Target, a DUF3297 family protein from an unclassified Hydrogenophaga: MNDTTSPSRPPLPDHLSIDARSPHHVAAVFEHDIGIHFNGKERFDVVEYCISEGWVKVPSGKTLDRKGNPLLIKLKGQVEAFYK

Starting binder, a nanobody of 124 residues: QVKLEESGGGSVQTGGSLRLTCAASGRAYLVNNMGWFRQAPGKEREFVSGISRSGRSIGYADSVKGRFTISRDNAKNTVDLQMNSLKPEDTAIYYCAANTVLGGRLREEYFHYWGQGTQVTVSS

Here is the predicted structure of the unmutated complex.
Amino acid sequence: MNDTTSPSRPPLPDHLSIDARSPHHVAAVFEHDIGIHFNGKERFDVVEYCISEGWVKVPSGKTLDRKGNPLLIKLKGQVEAFYK
Amino acid sequence: QVKLEESGGGSVQTGGSLRLTCAASGRAYLVNNMGWFRQAPGKEREFVSGISRSGRSIGYADSVKGRFTISRDNAKNTVDLQMNSLKPEDTAIYYCAANTVLGGRLREEYFHYWGQGTQVTVSS
């Protein structure tokens, strides 16, 4: 008989960043996969969000800086996060 | 910036096996999804396999299902592709790819970082 008592997934935070050095990075969330809705539509390019402040950070097209990192812009709107 | 470096390519006979490894360095702590694409001469680059940071989302192209296995070691910032039962049709340059987004899909348009490629040649 397998004991499948797994830890609960943490509640998705109000503010979350992909960047492990950010104070808004919550490592336990990344043991799971998440999705982001922005203004009612799922986006697949979000690097950081804040629900209460109503924004996402996304790459500005395919433009990269001189170091090869995407240029980021903040979009204001309604944000929802969910586990997949 | 995230740098990706492929290794493990080479030549094998039909039915043989190879293991590709891709190592992410630089700002590898930003990486979420990693994957493999390939391009044969005269053909468009195509998806082979991909895996999320959690390892819970895994995809394979239909042509490689059951023969290729993707795996990931987040402590080493590596992704591996075990390729078994190789066929001449698998001959291609194999490229490692990665993105740095919270969600995402395992499609070429959502990958921002690419390696230089490693040649895989499968002879009859």

The site combines hydrophobic target residues (L16, I18, F30, I34, V46, V47 and Y49) with polar loops carrying D19, R21, H32, D33 and D45. In the starting design, the binder's CDR1 lies by target D19 and R21, its CDR2 runs along target E31 to D33, and its CDR3 reaches across the hydrophobic residues to target F44 and P70. Numbering is sequential along each chain and follows no antibody scheme.

All structures and binding effects described here are computed, not measured. Each trial modifies the baseline, the best design up to that point, and is compared with it.

## Trial 1: L102M

L102M leaves predicted affinity essentially unchanged and is not kept. This CDR3 leucine nestles among target L16, I18, F30, I34 and V46 to Y49, and forms a main-chain hydrogen bond with target V46. Methionine keeps the bond and most of these neighbours, giving up target I34 and V47 while reaching S17. Another flexible hydrophobic side chain can apparently fill the same space.

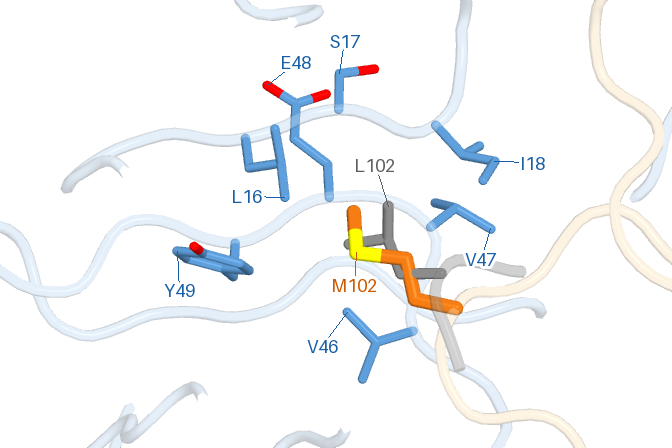
L102M among target L16, I18, V46 and Y49, with the old side chain gray, the new one orange and target residues blue. Only one of the repeated predictions is pictured each time, with dashes for its possible hydrogen bonds; the text goes by what most predictions agree on, which may be fewer bonds.

## Trial 2: L102P

L102P ranks far worse, and the variant cannot be placed reliably on the target. Proline has no amide hydrogen to donate, restricts the backbone and reaches less far than leucine. It could therefore disturb both the main-chain bond to target V46 and the hydrophobic packing, although no dependable structure is available to tell these effects apart.

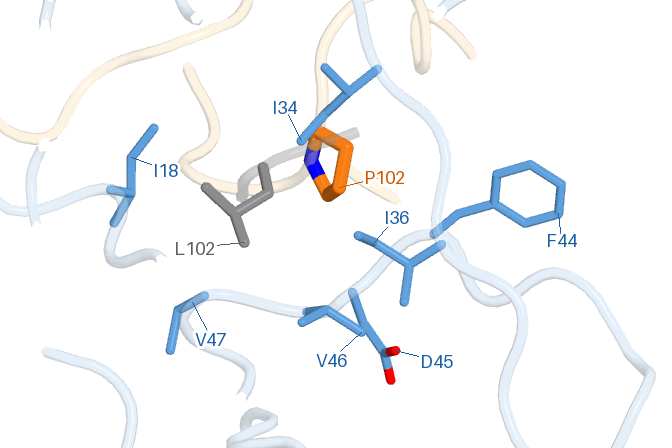
L102P laid onto the earlier design's pose, near target I18, I34, V46 and V47.

## Trial 3: G104K+Y113R

G104K+Y113R is predicted to weaken binding. In CDR3, the new lysine lies against target D33, whereas glycine only grazed target F44 and K84. The arginine retains little of the tyrosine's contact with target P70, and binder Q1 loses its hold on target K67 to N69. An aromatic ring generally suits a proline surface well, but the cost cannot be assigned to either change alone.

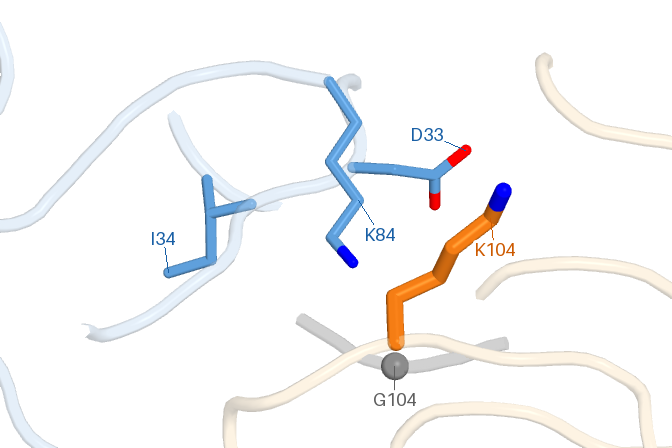
G104K near target D33, I34 and K84, with the old binder laid onto the new pose.

## Trial 4: H112D

H112D is superior by the score and becomes the baseline. The CDR3 histidine only brushes target P59, and the aspartate has no persistent partner on the target. Elsewhere, binder R27 comes to rest against target N69. The contacts at position 112 do not explain the gain, which may be indirect.

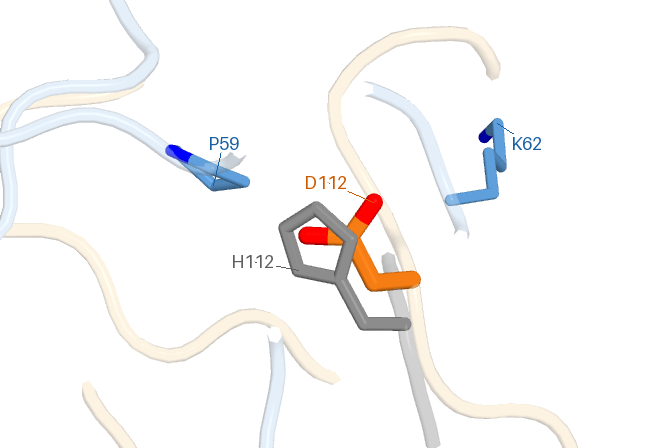
H112D with target P59 and K62.

## Trial 5: N32D

With N32D, predicted affinity decreases. The CDR1 asparagine is at the fringe of target I18, while the aspartate sits against it, and binder Q1 and R27 lose interactions with target N69. A plausible cost is that the charged carboxylate must shed water beside a hydrocarbon side chain that offers no hydrogen bond in return.

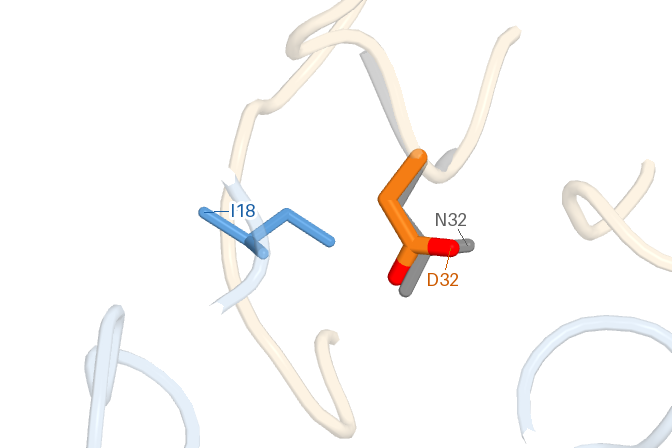
N32D beside target I18.

## Trial 6: Y29Q+G104S

Y29Q+G104S ranks level with the baseline, which stays in place. In CDR1, glutamine exchanges the tyrosine's contact with target R21 for one with A20, while the CDR3 serine meets target D33. Binder Q1 and R27 lose the same interactions with target N69 as in trial 5, so that loss need not be costly. Both changes may be mild, or they may offset one another.

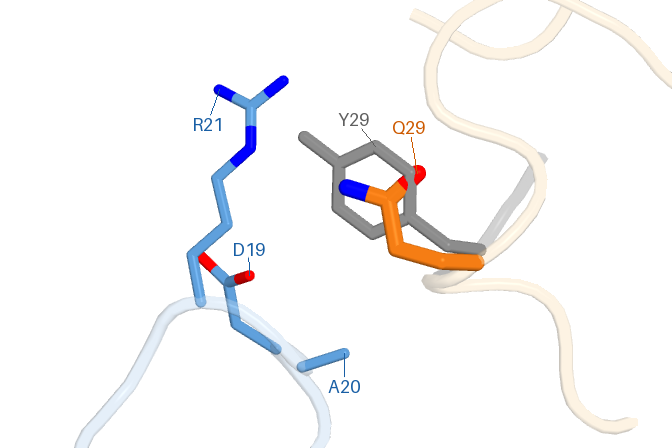
Y29Q near target D19, A20 and R21.

## Trial 7: R56G+Y110D

R56G+Y110D is expected neither to help nor to hurt, and is set aside. Glycine removes the CDR2 arginine's hydrogen bond to the backbone of target E31 and its contact with target H32. In CDR3, aspartate preserves only a trace of the tyrosine's packing against target F44. That two large side chains can go together suggests that their contacts contribute little on balance.

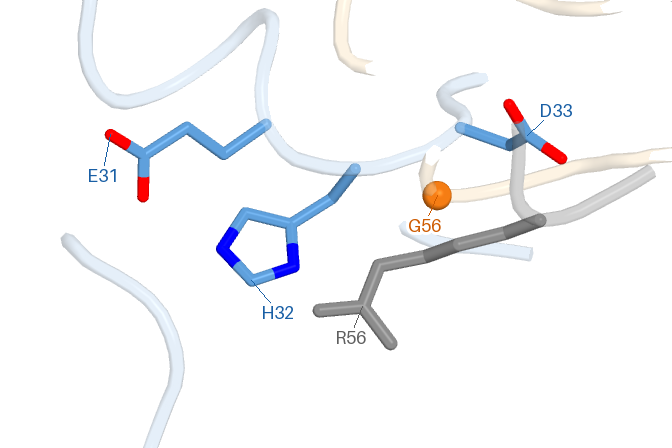
R56G alongside target E31, H32 and D33.

## Trial 8: S57N

S57N makes no appreciable difference to the ranking and is not adopted. The CDR2 serine hydrogen-bonds to target D33 through both backbone and side chain, whereas asparagine is only marginally in contact. Binder S52 and S54 also bond to this aspartate, which may make one partner dispensable.

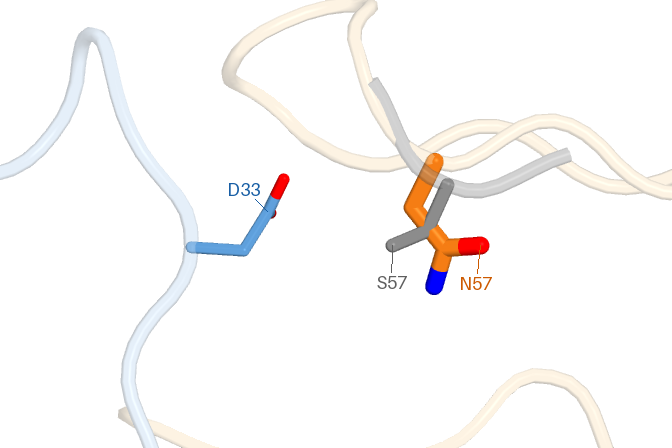
S57N beside target D33.

## Trial 9: V31I

Predicted binding holds steady with V31I, and the baseline is retained. Neither valine nor isoleucine at this CDR1 position engages the target consistently. Both are hydrophobic and β-branched, so the neutral result fits a conservative change away from the contact surface.

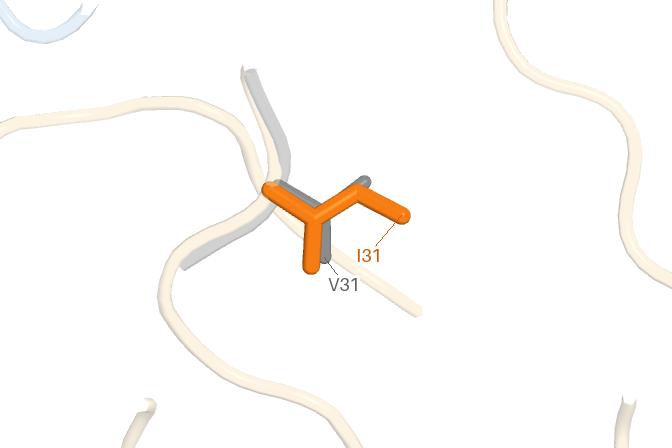
V31I, with no target residue close enough to be drawn.

## Trial 10: L102Q

L102Q is far inferior by the score and yields no trustworthy arrangement of the complex. Glutamine resembles methionine in length and, unlike proline, retains its backbone amide hydrogen. The likely difficulty is its polar tip, which is poorly suited to the pocket lined by target L16, I18, F30 and V46. Together, the variants at binder position 102 point to a need for a sizeable hydrophobic side chain.

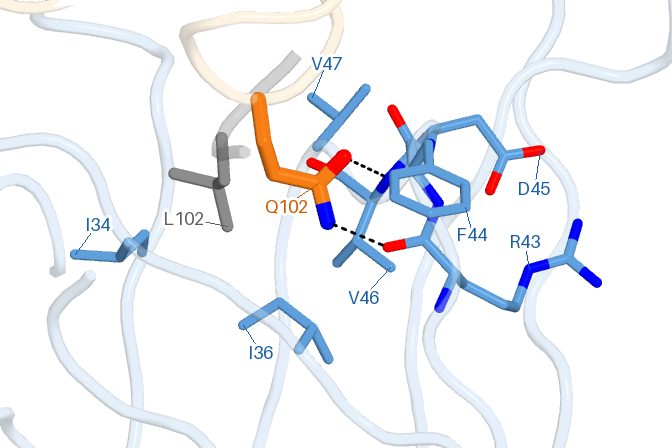
L102Q with target I34, I36, F44, V46 and V47.

## Trial 11: S52N

S52N ranks on a par with the baseline and is not carried forward. Asparagine preserves this CDR2 position's hydrogen bond to target D33, but the surrounding contacts shift. Binder S54 loses target H32 and D33, and binder R56 loses its bond to target E31. In exchange, binder R53 bonds to target H25, and CDR1 gains contacts with target I18 and D19. The two polar networks appear roughly equivalent.

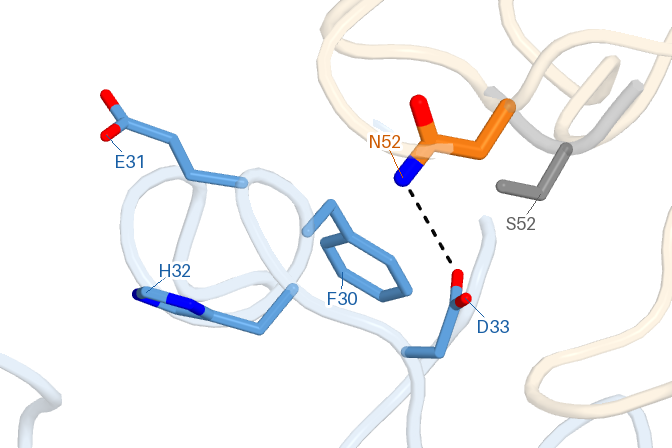
S52N near target F30, E31, H32 and D33.

## Trial 12: T100I

T100I is expected to hurt binding. The CDR3 threonine lightly touches target I18 and V47, whereas isoleucine lies against target P70. Binder R27 also leaves target N69 and approaches target R21, another positive residue. The larger side chain may shift the fit unfavorably, or the hydroxyl may be missed; the added hydrophobic contact is in any case insufficient.

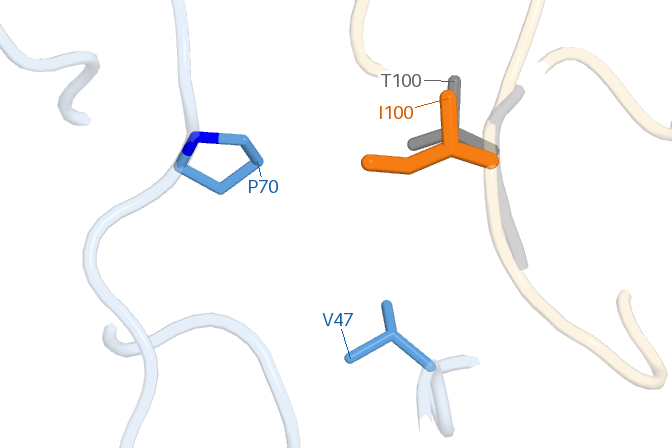
T100I with target V47 and P70.

## Trial 13: L30D+V31I

L30D+V31I is predicted to strengthen binding, and both changes enter the baseline. The CDR1 leucine lay against target I18 and D19. Aspartate stays beside D19, despite their shared negative charge, and adds a hydrogen bond to the backbone of target A20. Binder R27 moves from target N69 to R21, displacing binder Y29 as its neighbour, and binder L102 gains target S17.

Binder I31 still has no lasting contact, and V31I alone was neutral. L30D is thus the probable source of the gain, perhaps because a carboxylate can accept a hydrogen bond from an exposed backbone amide, which leucine's side chain cannot.

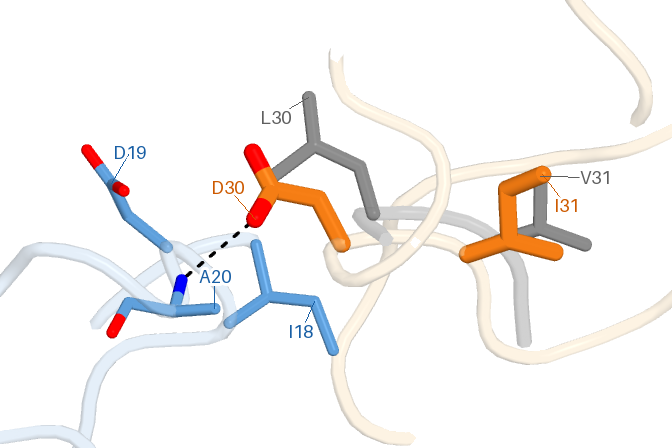
L30D+V31I with target I18, D19 and A20.

## Trial 14: S54R

Predicted affinity decreases sharply with S54R. The CDR2 serine fits against target E31 and H32 and bonds to D33. Arginine forms a salt bridge with E31 but abandons the other two, and binder R27 loses its packing with target R21. Since binder S54 lost the same two partners without penalty in trial 11, the bulk or charge of arginine in this close-fitting position is the likelier problem.

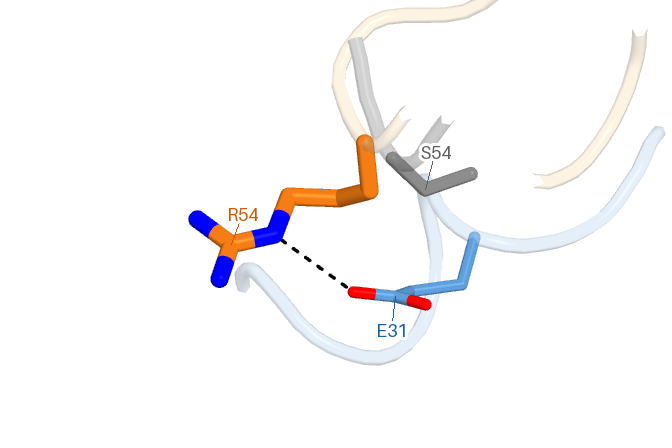
S54R beside target E31, with the old binder laid onto the new pose.

## Trial 15: R53I

R53I ranks worse than the baseline. Arginine and isoleucine both make only glancing contact with target F30 from this CDR2 position, and the one interaction lost is a distant hydrogen bond between binder Q1 and target N69. The contacts explain little. Arginine's flexibility may matter, as may its positive charge near the acidic target residues E31 and D33.

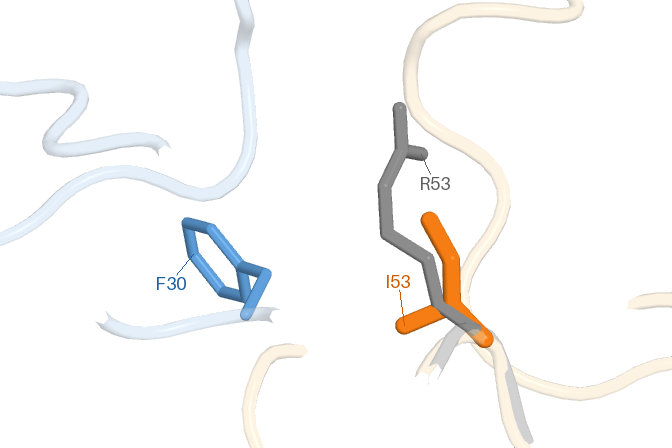
R53I beside target F30.

## Trial 16: G104Y

Predicted affinity increases with G104Y, which is carried forward. Where the CDR3 glycine only skimmed target F44 and K84, the tyrosine forms a main-chain hydrogen bond with target I34, and binder Y110 gains contact with target D45. Because the new bond does not involve the ring, tyrosine may act by favoring a loop shape that pairs with the target strand. Lysine and serine made no such bond, though each was tried alongside another change.

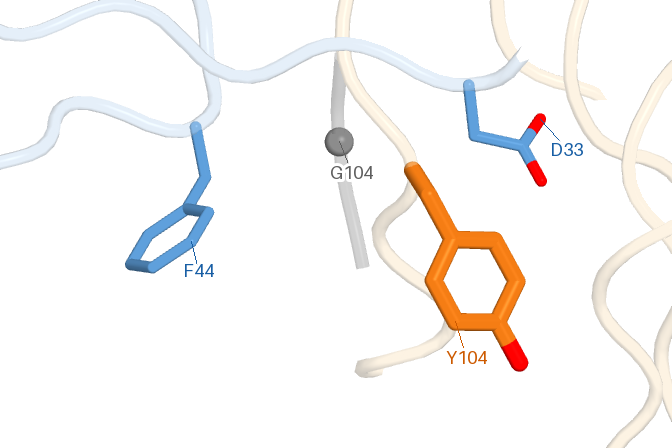
G104Y with target D33 and F44.

## Trial 17: R105Y

R105Y is predicted to weaken binding considerably. Both side chains rest against target F44, so the contacts do not account for the drop. Although two aromatic rings might seem a natural pair, arginine can also stack on phenylalanine, and its charge or flexibility may suit this CDR3 position, near target D45, better.

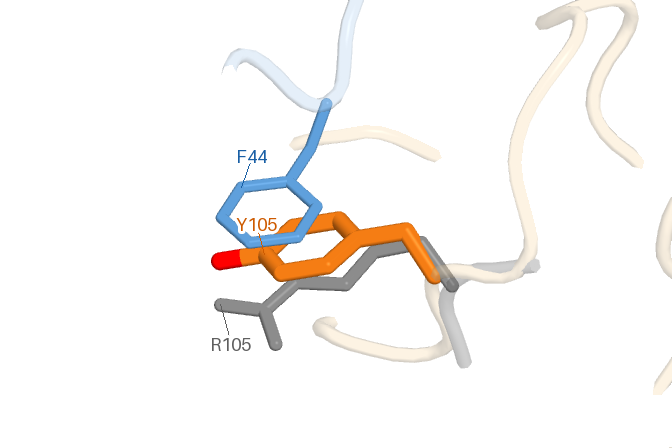
R105Y beside target F44.

## Trial 18: R53W

R53W ranks much worse. Tryptophan lies against target F30, as arginine does in the current baseline, but CDR1 rearranges. Binder D30 loses its bond to target A20 and meets I18, while binder Y29 takes over contacts with target A20 and R21. The bulky ring may force this shift. With isoleucine also unfavorable, the results suggest that hydrophobicity is no substitute for arginine here.

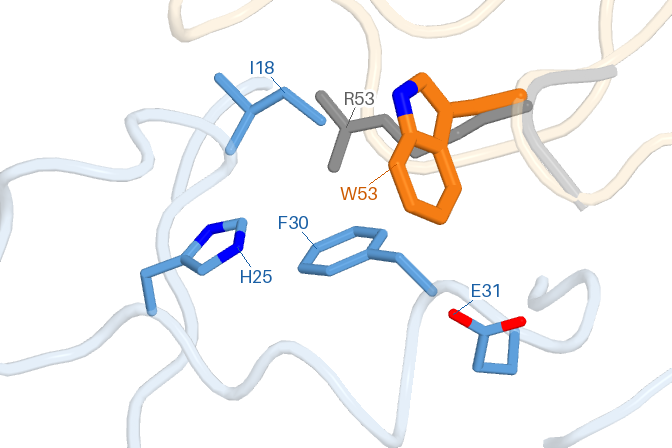
R53W among target I18, H25, F30 and E31.

## Trial 19: D112Y

D112Y leaves the ranking much as it was and is not retained. Tyrosine reaches target P59 and P70 from a CDR3 position where aspartate has no regular partner, yet the extra contact brings no predicted gain. Since an uncharged residue serves equally well, negative charge alone is an unlikely explanation for the earlier benefit of H112D.

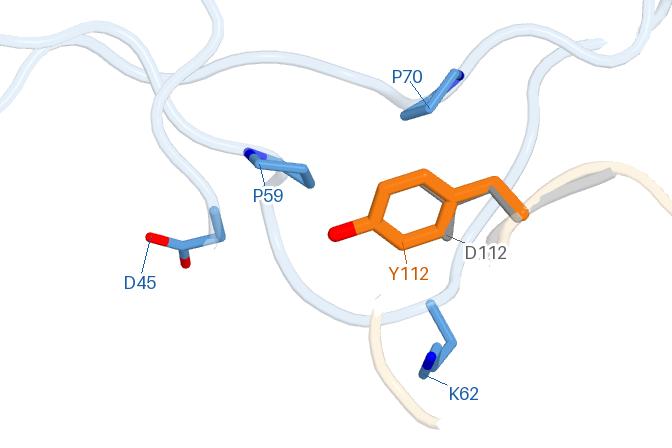
D112Y with target D45, P59, K62 and P70.

## The resulting design

The best design carries L30D+V31I+G104Y+H112D. It ranks far better than the starting nanobody, and its interface is predicted with confidence. In this model, binder R27 also forms a salt bridge with target D19.

Final sequence: QVKLEESGGGSVQTGGSLRLTCAASGRAYDINNMGWFRQAPGKEREFVSGISRSGRSIGYADSVKGRFTISRDNAKNTVDLQMNSLKPEDTAIYYCAANTVLGYRLREEYFDYWGQGTQVTVSS

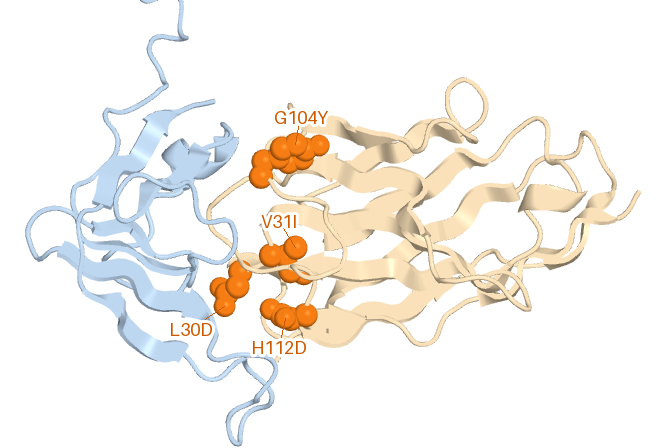
The whole final complex, with the target pale blue, the binder pale orange and the side chains that differ from the start as orange spheres.

## What the predictions favor

Above all, the predictions favor a hydrophobic anchor at binder position 102, either leucine or methionine, set among target L16, I18, F30, V46 and Y49 with its backbone bonded to V46. Proline and glutamine are strongly disfavored. Nearby in CDR3, tyrosine is preferred to glycine at 104, where the backbone pairs with target I34. Arginine is preferred to tyrosine at 105 against target F44, and threonine to isoleucine at 100. At 112, aspartate ranks above histidine, and tyrosine does as well as aspartate.

Around this core, the target favors polar partners. In CDR1, these are aspartate at 30, tested together with V31I and bonded to the backbone of target A20, and neutral asparagine rather than aspartate at 32 beside target I18. In CDR2, the models prefer arginine at 53 and a small serine at 54, while positions 52 and 57 accept either serine or asparagine near target D33.

The changes to avoid are a polar or proline residue at the anchor, a bulky charged residue at 54, and the hydrophobic or aromatic replacements tried for binder R53 and R105. An extra contact, even a salt bridge, does not by itself raise predicted affinity.